# Mutating an antibody Fv against a tail fiber assembly protein

The target is a tail fiber assembly protein from Enterobacteriaceae, or possibly one domain of it: MDNKMLTLKNLTRYTPETYISGVIYLRDDEGNDWYESQKLFREDTWKIVYGDDGIICSCAKDVSMLYPVDMSVTEVEALPAGFDADLTWRFDGTSIVKIPQQSV

The starting binder is an antibody Fv: VH: QVQLQESGPGLVKPSETLSVTCTVSGGSIFIGAYLWGWIRQPPGKGLEWIGSIDHKRKTYYNPSLKSRVTISVDTSKNQFSLKLSSVTAADTAVYYCARGSLVDDGIIYDTDQAPFEHWGQGTLVTVSS VL: DIQMTQSPSTLSASVGDSVTITCRASQSIDSWLAWYQQKPGKAPKLLIYKASTLQSGVPSRFSGSGSGTEFTLTISSLQPDDFATYYCQQYYDSPTTFGQGTKLEIK

The predicted pose of the binder on its target:
Amino acid sequence: MDNKMLTLKNLTRYTPETYISGVIYLRDDEGNDWYESQKLFREDTWKIVYGDDGIICSCAKDVSMLYPVDMSVTEVEALPAGFDADLTWRFDGTSIVKIPQQSV
Amino acid sequence: QVQLQESGPGLVKPSETLSVTCTVSGGSIFIGAYLWGWIRQPPGKGLEWIGSIDHKRKTYYNPSLKSRVTISVDTSKNQFSLKLSSVTAADTAVYYCARGSLVDDGIIYDTDQAPFEHWGQGTLVTVSS
Amino acid sequence: DIQMTQSPSTLSASVGDSVTITCRASQSIDSWLAWYQQKPGKAPKLLIYKASTLQSGVPSRFSGSGSGTEFTLTISSLQPDDFATYYCQQYYDSPTTFGQGTKLEIK
């Protein structure tokens, strides 16, 4: 599929049959391993990290910089203008949207 | 290239609160999985970790200082700050802010501590009456 | 807390020498050890992490080894720029702790 955007939902800790002591291993809801899945992300996309509520807490173009423990990871083509991983943006399943902010 | 710069008062009176702020440029505090730390060094002495704040806003404090330490972040200014209450002459030190990565080449290690690869220049804070 | 003990406290050497600095942990820290160089008036500079991995931009004459409780930093073919104070750091467990330093002086 051309331009398919990869998502790994709910990456949680698990212990594989073979493992390195001191390394955290993660798998998503479908059983996909985080380390094996890193190579499936496109290099030219942004990867966003978000919780169950969709609130985005981290992002990077280099997937190897991410710490998605107990979170989901989705790749997107571009970030909205003014975006920062400052808890004021959420992923609604399709788009990155600004969370309505109250007056300071 | 990320850069860190400390700013602080230079002189603080005993029993007052020491406050130092780290301004981060060349990158957002929350992009990537980083540990943002405060380390101090009394003149002519070694290094002591004070505490850190991570990308999830969790704070970690040295137990020896925990009752007196607060680390906070101001997202609008891309800054993180240290407050150390009830200071004495023993708190005279150069205060450094620093960044460490929580991942290494895509591998997540089961630790909440990190080596610090980027440091500010440090700011001396003297506690004197 | 994990105590980090460096030896020697002071080391005198000449340009061109090879030197070894030792760091001992009070309990096993696996390989979660970093080495720093610090010059007067400057912030520490990360040299090595994970006991033996060279930080980007650090000359290859610096090398680290060890695991568990005993670690060494080796500087081969000392240059004038290498005379500084060296610290180890364990980042295995909280609180992260530093050794007390080794001052490398010109003989």

Binder residues carry the prefix H: or L: for the heavy or light chain, and target residues have no prefix. Numbering runs sequentially along each chain and follows no antibody scheme. Nothing here has been assayed: all structures and effects on binding are model predictions.

## The site

The heavy chain's CDR-H3 lies along the target loop G22 to I24, forms hydrogen bonds to helical residues Y35, Q38 and S64, and makes a salt bridge with R13. CDR-H1 meets C59 on a strand, M65 in a helix, and the loop at D84 and A85. CDR-H2 reaches V69, M71 and L87. All three CDRs converge on Y67.

Each variant is compared with its parent, the best design so far.

## H:I107P

H:I107P appears highly detrimental to predicted binding. In the parent, this CDR-H3 isoleucine rests against V23, whereas the variant cannot be placed on the target with confidence. Proline restricts backbone rotation and lacks an amide hydrogen. It may therefore distort a stretch where both neighbors, H:G106 and H:I108, bond to the target through their backbones. The parent stays.

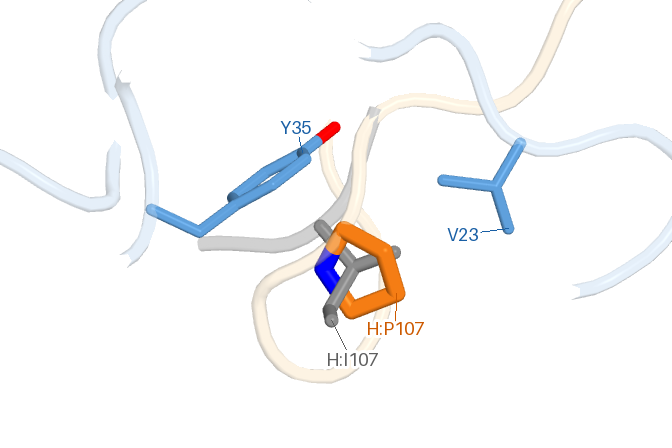
H:I107P near V23 and Y35, with the old side chain in gray, the new one in orange and target residues in blue. Each close-up shows one of several predicted models, with close polar atoms joined by dashes; the text counts only contacts that most of the models share.

## H:V103I and H:I108L

Our model estimates that H:V103I with H:I108L leaves binding about the same. Within CDR-H3, the larger H:I103 adds M65 and L66 to its contact with Y67. H:L108 trades packing on I24 for L26 and Y35 while keeping its backbone hydrogen bonds. H:Y109 gains a backbone bond to Y67, but H:G106 loses its bonds to Q38 and S64. These gains and losses may cancel, and neither mutation is kept.

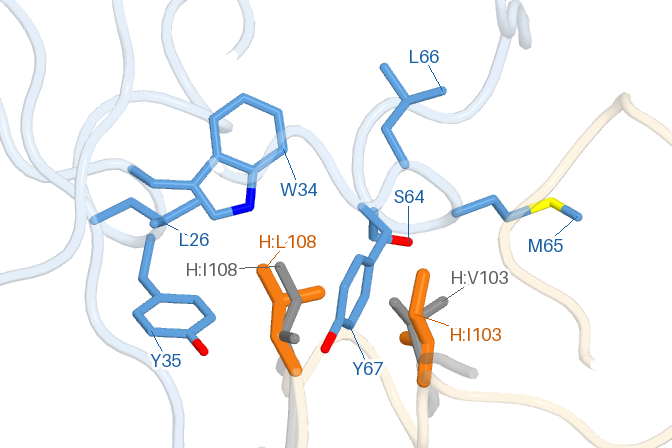
H:V103I and H:I108L with target residues including L26, Y35, M65, L66 and Y67.

## H:F30V and H:K56I

With H:F30V and H:K56I, the binder is predicted to hold the target more tightly. In CDR-H1, valine maintains the A85 contact that phenylalanine made. In CDR-H2, H:K56 lay against Y67 and M71 and bonded to the V69 backbone, whereas H:I56 sits against C57.

H:I31 also gains A60 and H:G32 gains a backbone hydrogen bond to S58, although H:S28 loses its bond to D84. Compact hydrophobic side chains may help these CDRs settle onto the C57 to A60 strand, but the credit cannot be divided between the mutations. This variant becomes the parent.

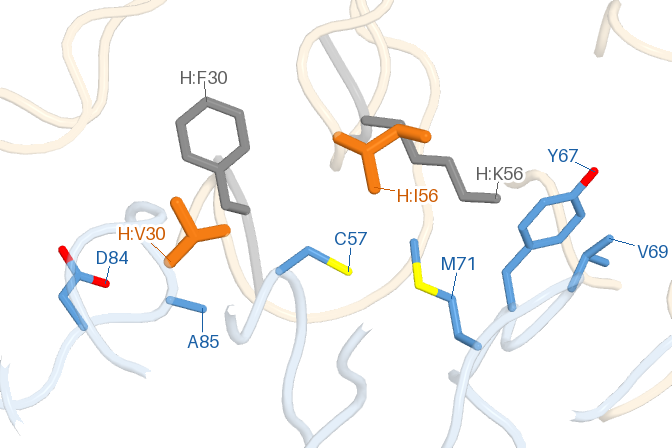
H:F30V and H:K56I with C57, Y67, V69, M71, D84 and A85.

## H:G106M

H:G106M is evaluated next, and the computed effect on binding is unfavorable. The CDR-H3 glycine bonds through its backbone to Q38 and S64. Methionine merely leans on S64, and H:G32 also loses its backbone pairing with C59. Having no side chain probably lets glycine approach closely enough to bond. The mutation is dropped.

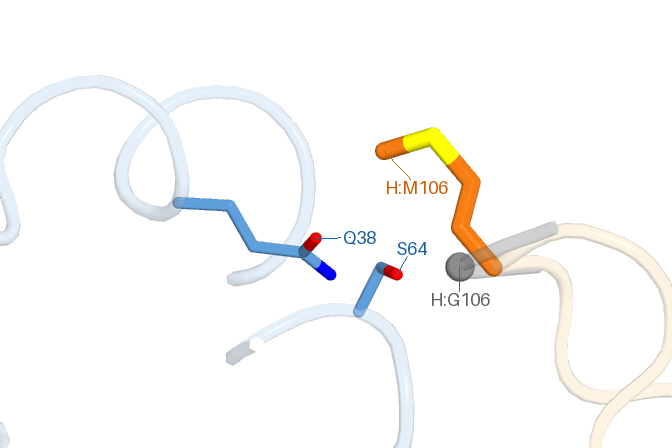
H:G106M beside Q38 and S64.

## H:D104E

H:D104E raises predicted binding relative to the parent. Neither acid makes a lasting target contact from this CDR-H3 position, and the only other change is that H:I107 loses contact with Y35. Glutamate keeps the charge and adds one methylene, but the contacts do not explain the gain. H:E104 is carried forward.

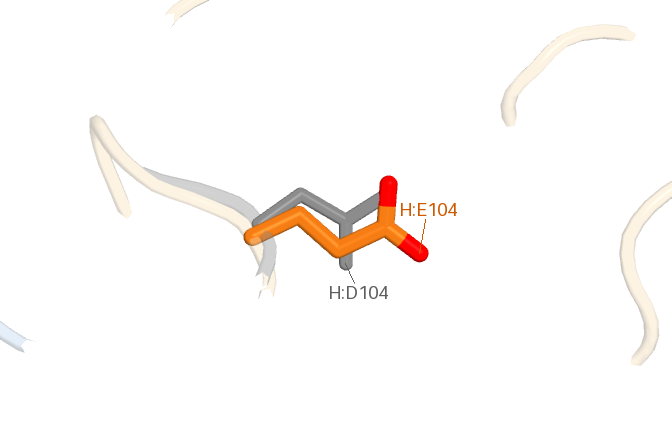
H:D104E, with no target residue close enough to be drawn.

## H:Y34K and H:D110T

Together, H:Y34K and H:D110T appear detrimental to modelled binding. In CDR-H1, the tyrosine ring rests on M65, which lysine only grazes. In CDR-H3, threonine preserves the backbone pairing with G22 but gives up aspartate's contact with I24, along with its charge. H:G32 loses its bond to S58, and H:R57 its bond to the A85 backbone. Reduced packing at either position could contribute, and the parent is retained.

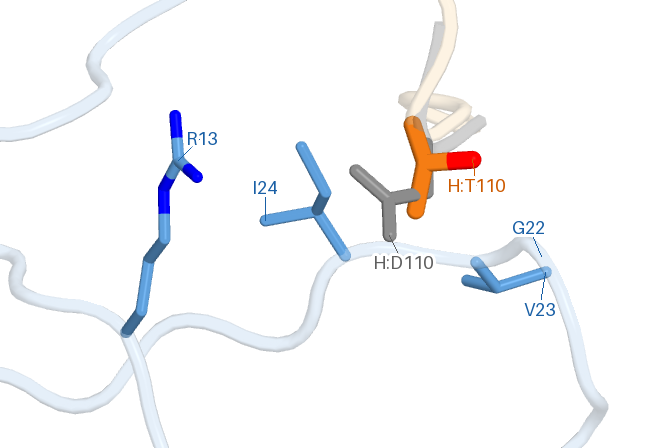
H:D110T with R13, G22, V23 and I24.

## H:D105P and H:I108N

Our model estimates that H:D105P with H:I108N greatly diminishes binding. In the parent, H:D105 just brushes S64, while H:I108 packs against I24 and Y67 and bonds through its backbone to I24 and Y35. The variant has no reliable bound arrangement.

Asparagine puts a polar amide where both isoleucine and leucine found hydrophobic partners, and proline may strain CDR-H3 beside H:G106. Either could be responsible, and both are discarded.

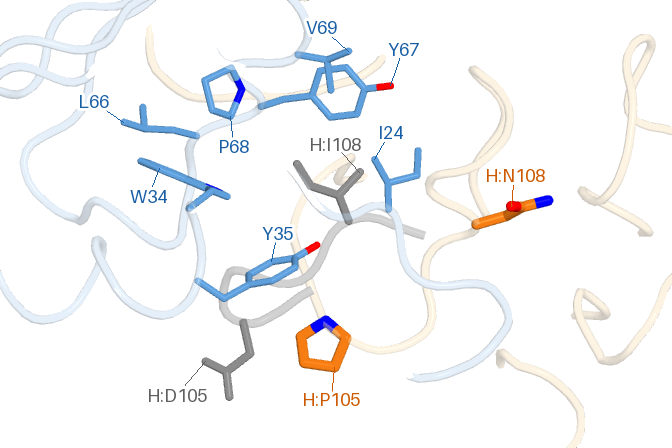
H:D105P and H:I108N laid onto the parent's pose, with target residues including I24, Y35 and Y67.

## H:I107Y

With H:I107Y, the binder is expected to bind less tightly. Tyrosine keeps isoleucine's contact with V23 and extends to I20 and Y35. Elsewhere, however, H:G32 loses its bond to S58, H:R57 leaves L87 and H:V103 leaves M65. Accommodating the ring may shift the binder enough to outweigh the local gain. H:I107 stays.

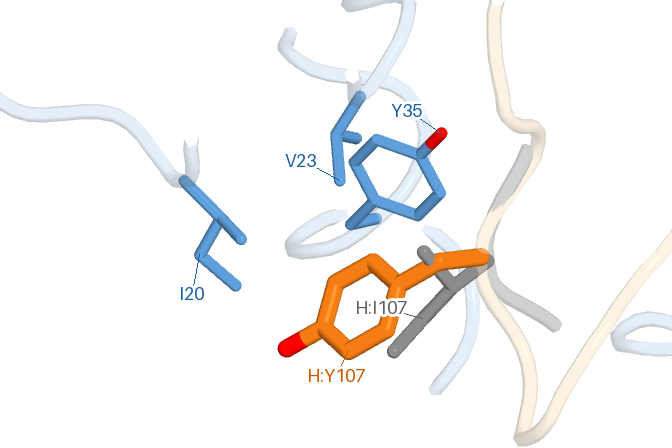
H:I107Y among I20, V23 and Y35.

## H:A33P and H:D110E

For H:A33P with H:D110E, the model's call on binding is strongly unfavorable. H:E110 reproduces aspartate's contacts with G22 and I24. In CDR-H1, H:P33 touches M65, L66 and Y67 but loses the backbone hydrogen bond that alanine makes with M65 in this parent. Nearby, H:I31 loses W46 and A60, and H:G32 loses S58.

The disruption clusters around the proline, making it the likelier cause, though neither mutation is tested alone. The parent stands.

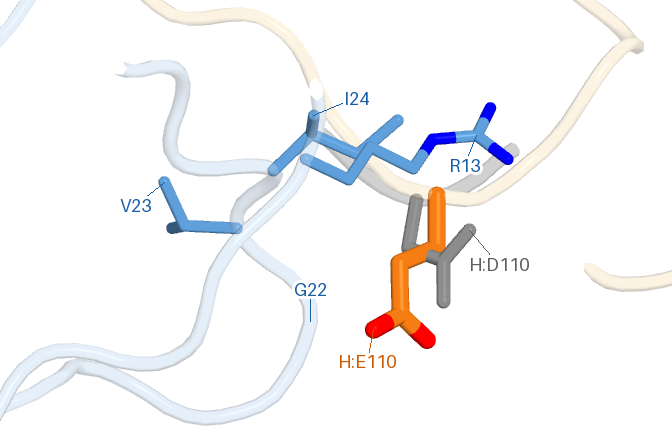
H:D110E alongside R13, G22, V23 and I24.

## H:Y109I

H:Y109I lowers computed binding compared with the parent. The CDR-H3 tyrosine lies against V23, while isoleucine only skims G22 and I24. CDR-H1 also loosens, losing the H:I31 contact with W46 and backbone bonds to S58 and M65. A short, branched side chain may fit this position poorly, so the tyrosine is kept.

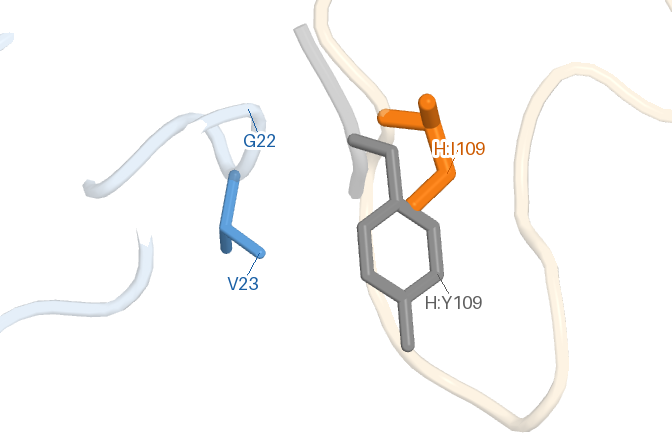
H:Y109I next to G22 and V23.

## H:Y34H and H:Y109R

H:Y34H with H:Y109R appears inconsequential for predicted binding. Histidine loses tyrosine's contact with M65, and arginine gives up V23, scarcely reaching G22 and I24. H:I108 gains V69, but the backbone bonds from H:A33 to M65 and from H:G106 to Q38 disappear.

The contacts do not explain why these losses are tolerated. The result suggests that neither tyrosine is indispensable, and that lost V23 packing cannot fully account for the H:Y109I outcome. The parent is unchanged.

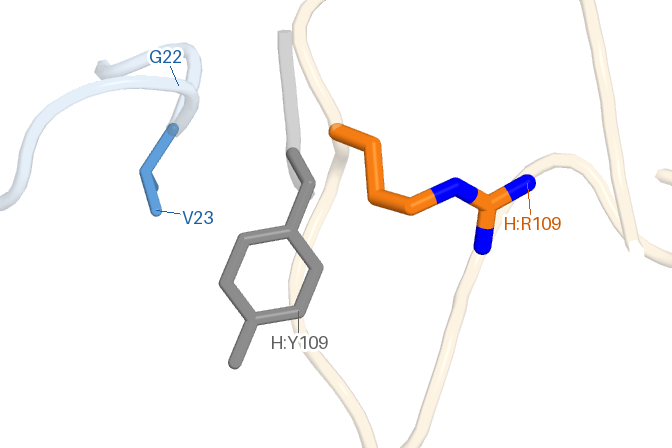
H:Y109R next to G22 and V23.

## H:I31E and H:L102R

Our model estimates that H:I31E with H:L102R boosts binding. In CDR-H1, glutamate keeps isoleucine's contact with A60 and exchanges W46 and C59 for M65. In CDR-H3, arginine lies against Y67, as leucine did. H:I108 gains V69, while H:A33 and H:V103 lose their links to M65.

Both new side chains can pack with their methylene groups while leaving a charged tip in water, and arginine can interact favorably with an aromatic ring. This may explain the gain, though neither mutation is isolated and neither forms a salt bridge with the target. Both enter the new parent.

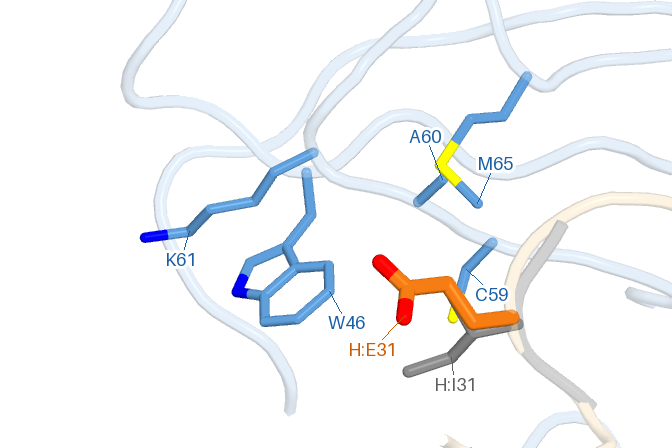
H:I31E with W46, C59, A60, K61 and M65.

## H:H55F and H:R102I

With H:H55F and H:R102I, the binder appears in the model to bind less tightly. In CDR-H2, phenylalanine keeps histidine's contact with Y67 and adds C57 and S58. H:I102 still touches Y67, but L:W32 in CDR-L1 loses contact with G22.

The broader packing brings no net benefit. The loss fits a preference for arginine over aliphatic residues at H:102, although phenylalanine could equally be the cause. Neither mutation is retained.

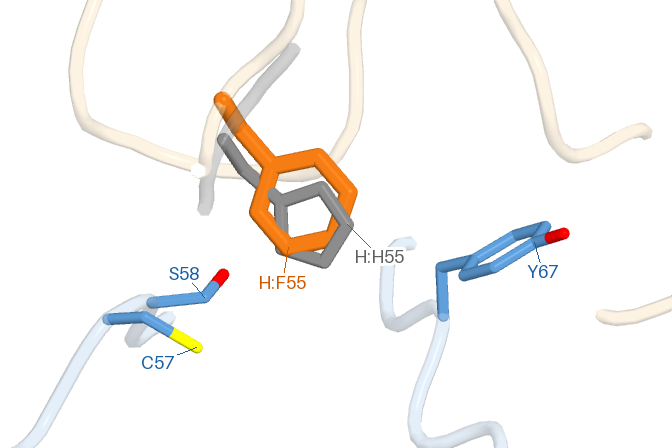
H:H55F with C57, S58 and Y67.

## H:H55V

H:H55V is evaluated alone, and the prediction for binding is unfavorable. Valine loses histidine's contact with Y67 and hardly reaches C57. H:V30 and H:A33 gain backbone bonds to C59 and M65, but H:G32 loses S58 and H:E31 loses M65. Valine is probably too short to replace the ring against Y67, and histidine stays.

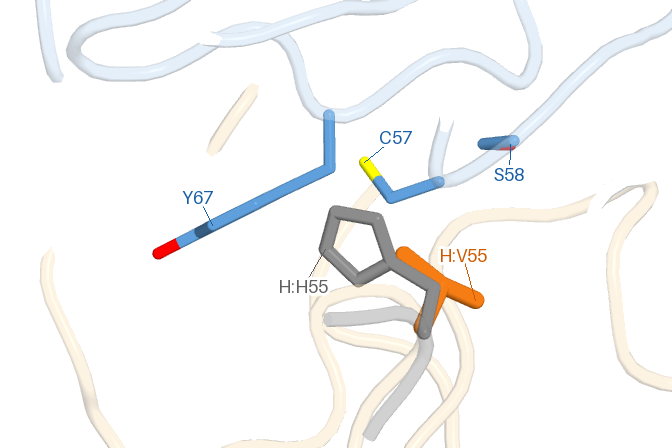
H:H55V with C57, S58 and Y67.

## H:E31R and H:R57K

H:E31R with H:R57K brings predicted binding down from the parent. H:R31 leaves A60 and M65 to pack on C59, bond to the F83 backbone and form a salt bridge with D84. In CDR-H2, lysine keeps arginine's contact with L87.

Meanwhile, H:G32 loses its bonds to S58 and C59, and H:Y34 loses M65. Reaching toward D84 may pull CDR-H1 off the strand at a cost greater than the salt bridge repays, though H:R57K could also contribute. The parent is kept.

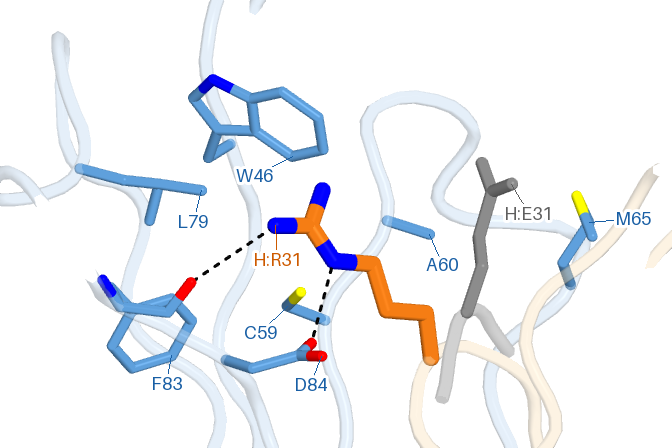
H:E31R with target residues including C59, A60, M65, F83 and D84.

## The resulting design

The best design combines H:F30V, H:I31E, H:K56I, H:L102R and H:D104E. It is predicted to bind far better than the starting Fv, and its interface is modelled with confidence.

Its sequence is: VH: QVQLQESGPGLVKPSETLSVTCTVSGGSIVEGAYLWGWIRQPPGKGLEWIGSIDHIRKTYYNPSLKSRVTISVDTSKNQFSLKLSSVTAADTAVYYCARGSRVEDGIIYDTDQAPFEHWGQGTLVTVSS VL: DIQMTQSPSTLSASVGDSVTITCRASQSIDSWLAWYQQKPGKAPKLLIYKASTLQSGVPSRFSGSGSGTEFTLTISSLQPDDFATYYCQQYYDSPTTFGQGTKLEIK

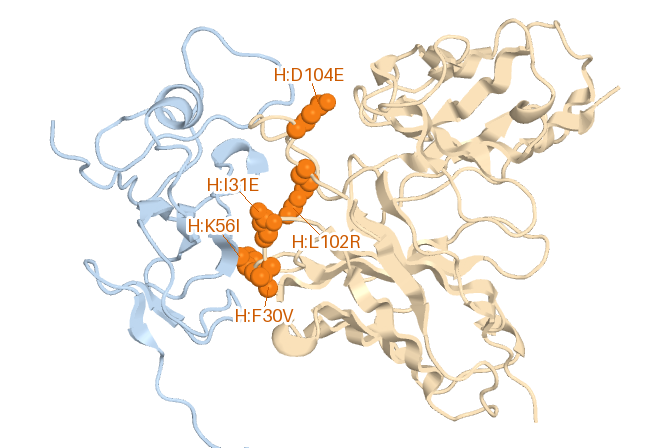
The whole final complex, with the target in pale blue, the binder in pale orange and side chains that differ from the start as orange spheres.

## What this target wants from a binder

The predictions favor a heavy-chain interface held by backbone hydrogen bonds, from H:G32 to S58 and C59, from H:G106 to Q38 and S64, from H:I108 to I24 and Y35, and from H:D110 to G22. They favor glycine at H:106, isoleucine against V23 at H:107, and an aliphatic residue at H:108. Aspartate at H:110 pairs with R13 in the final model, though it is never changed alone.

Around Y67, the preferred residues are alanine at H:33, histidine at H:55 and arginine at H:102, the last supported only in combination with other changes. The same caveat applies to valine at H:30, glutamate at H:31 and isoleucine at H:56. Glutamate is favored at H:104 without an evident contact, and the tyrosines at H:34 and H:109 are reasonable defaults with some room for substitution.

The predictions argue against proline in these binding loops, most directly at H:107. They also disfavor methionine at H:106, tyrosine at H:107, isoleucine at H:109, valine at H:55 and possibly a polar residue at H:108. Added packing or a new salt bridge tends not to pay when it comes with the loss of backbone hydrogen bonds along the target's strand.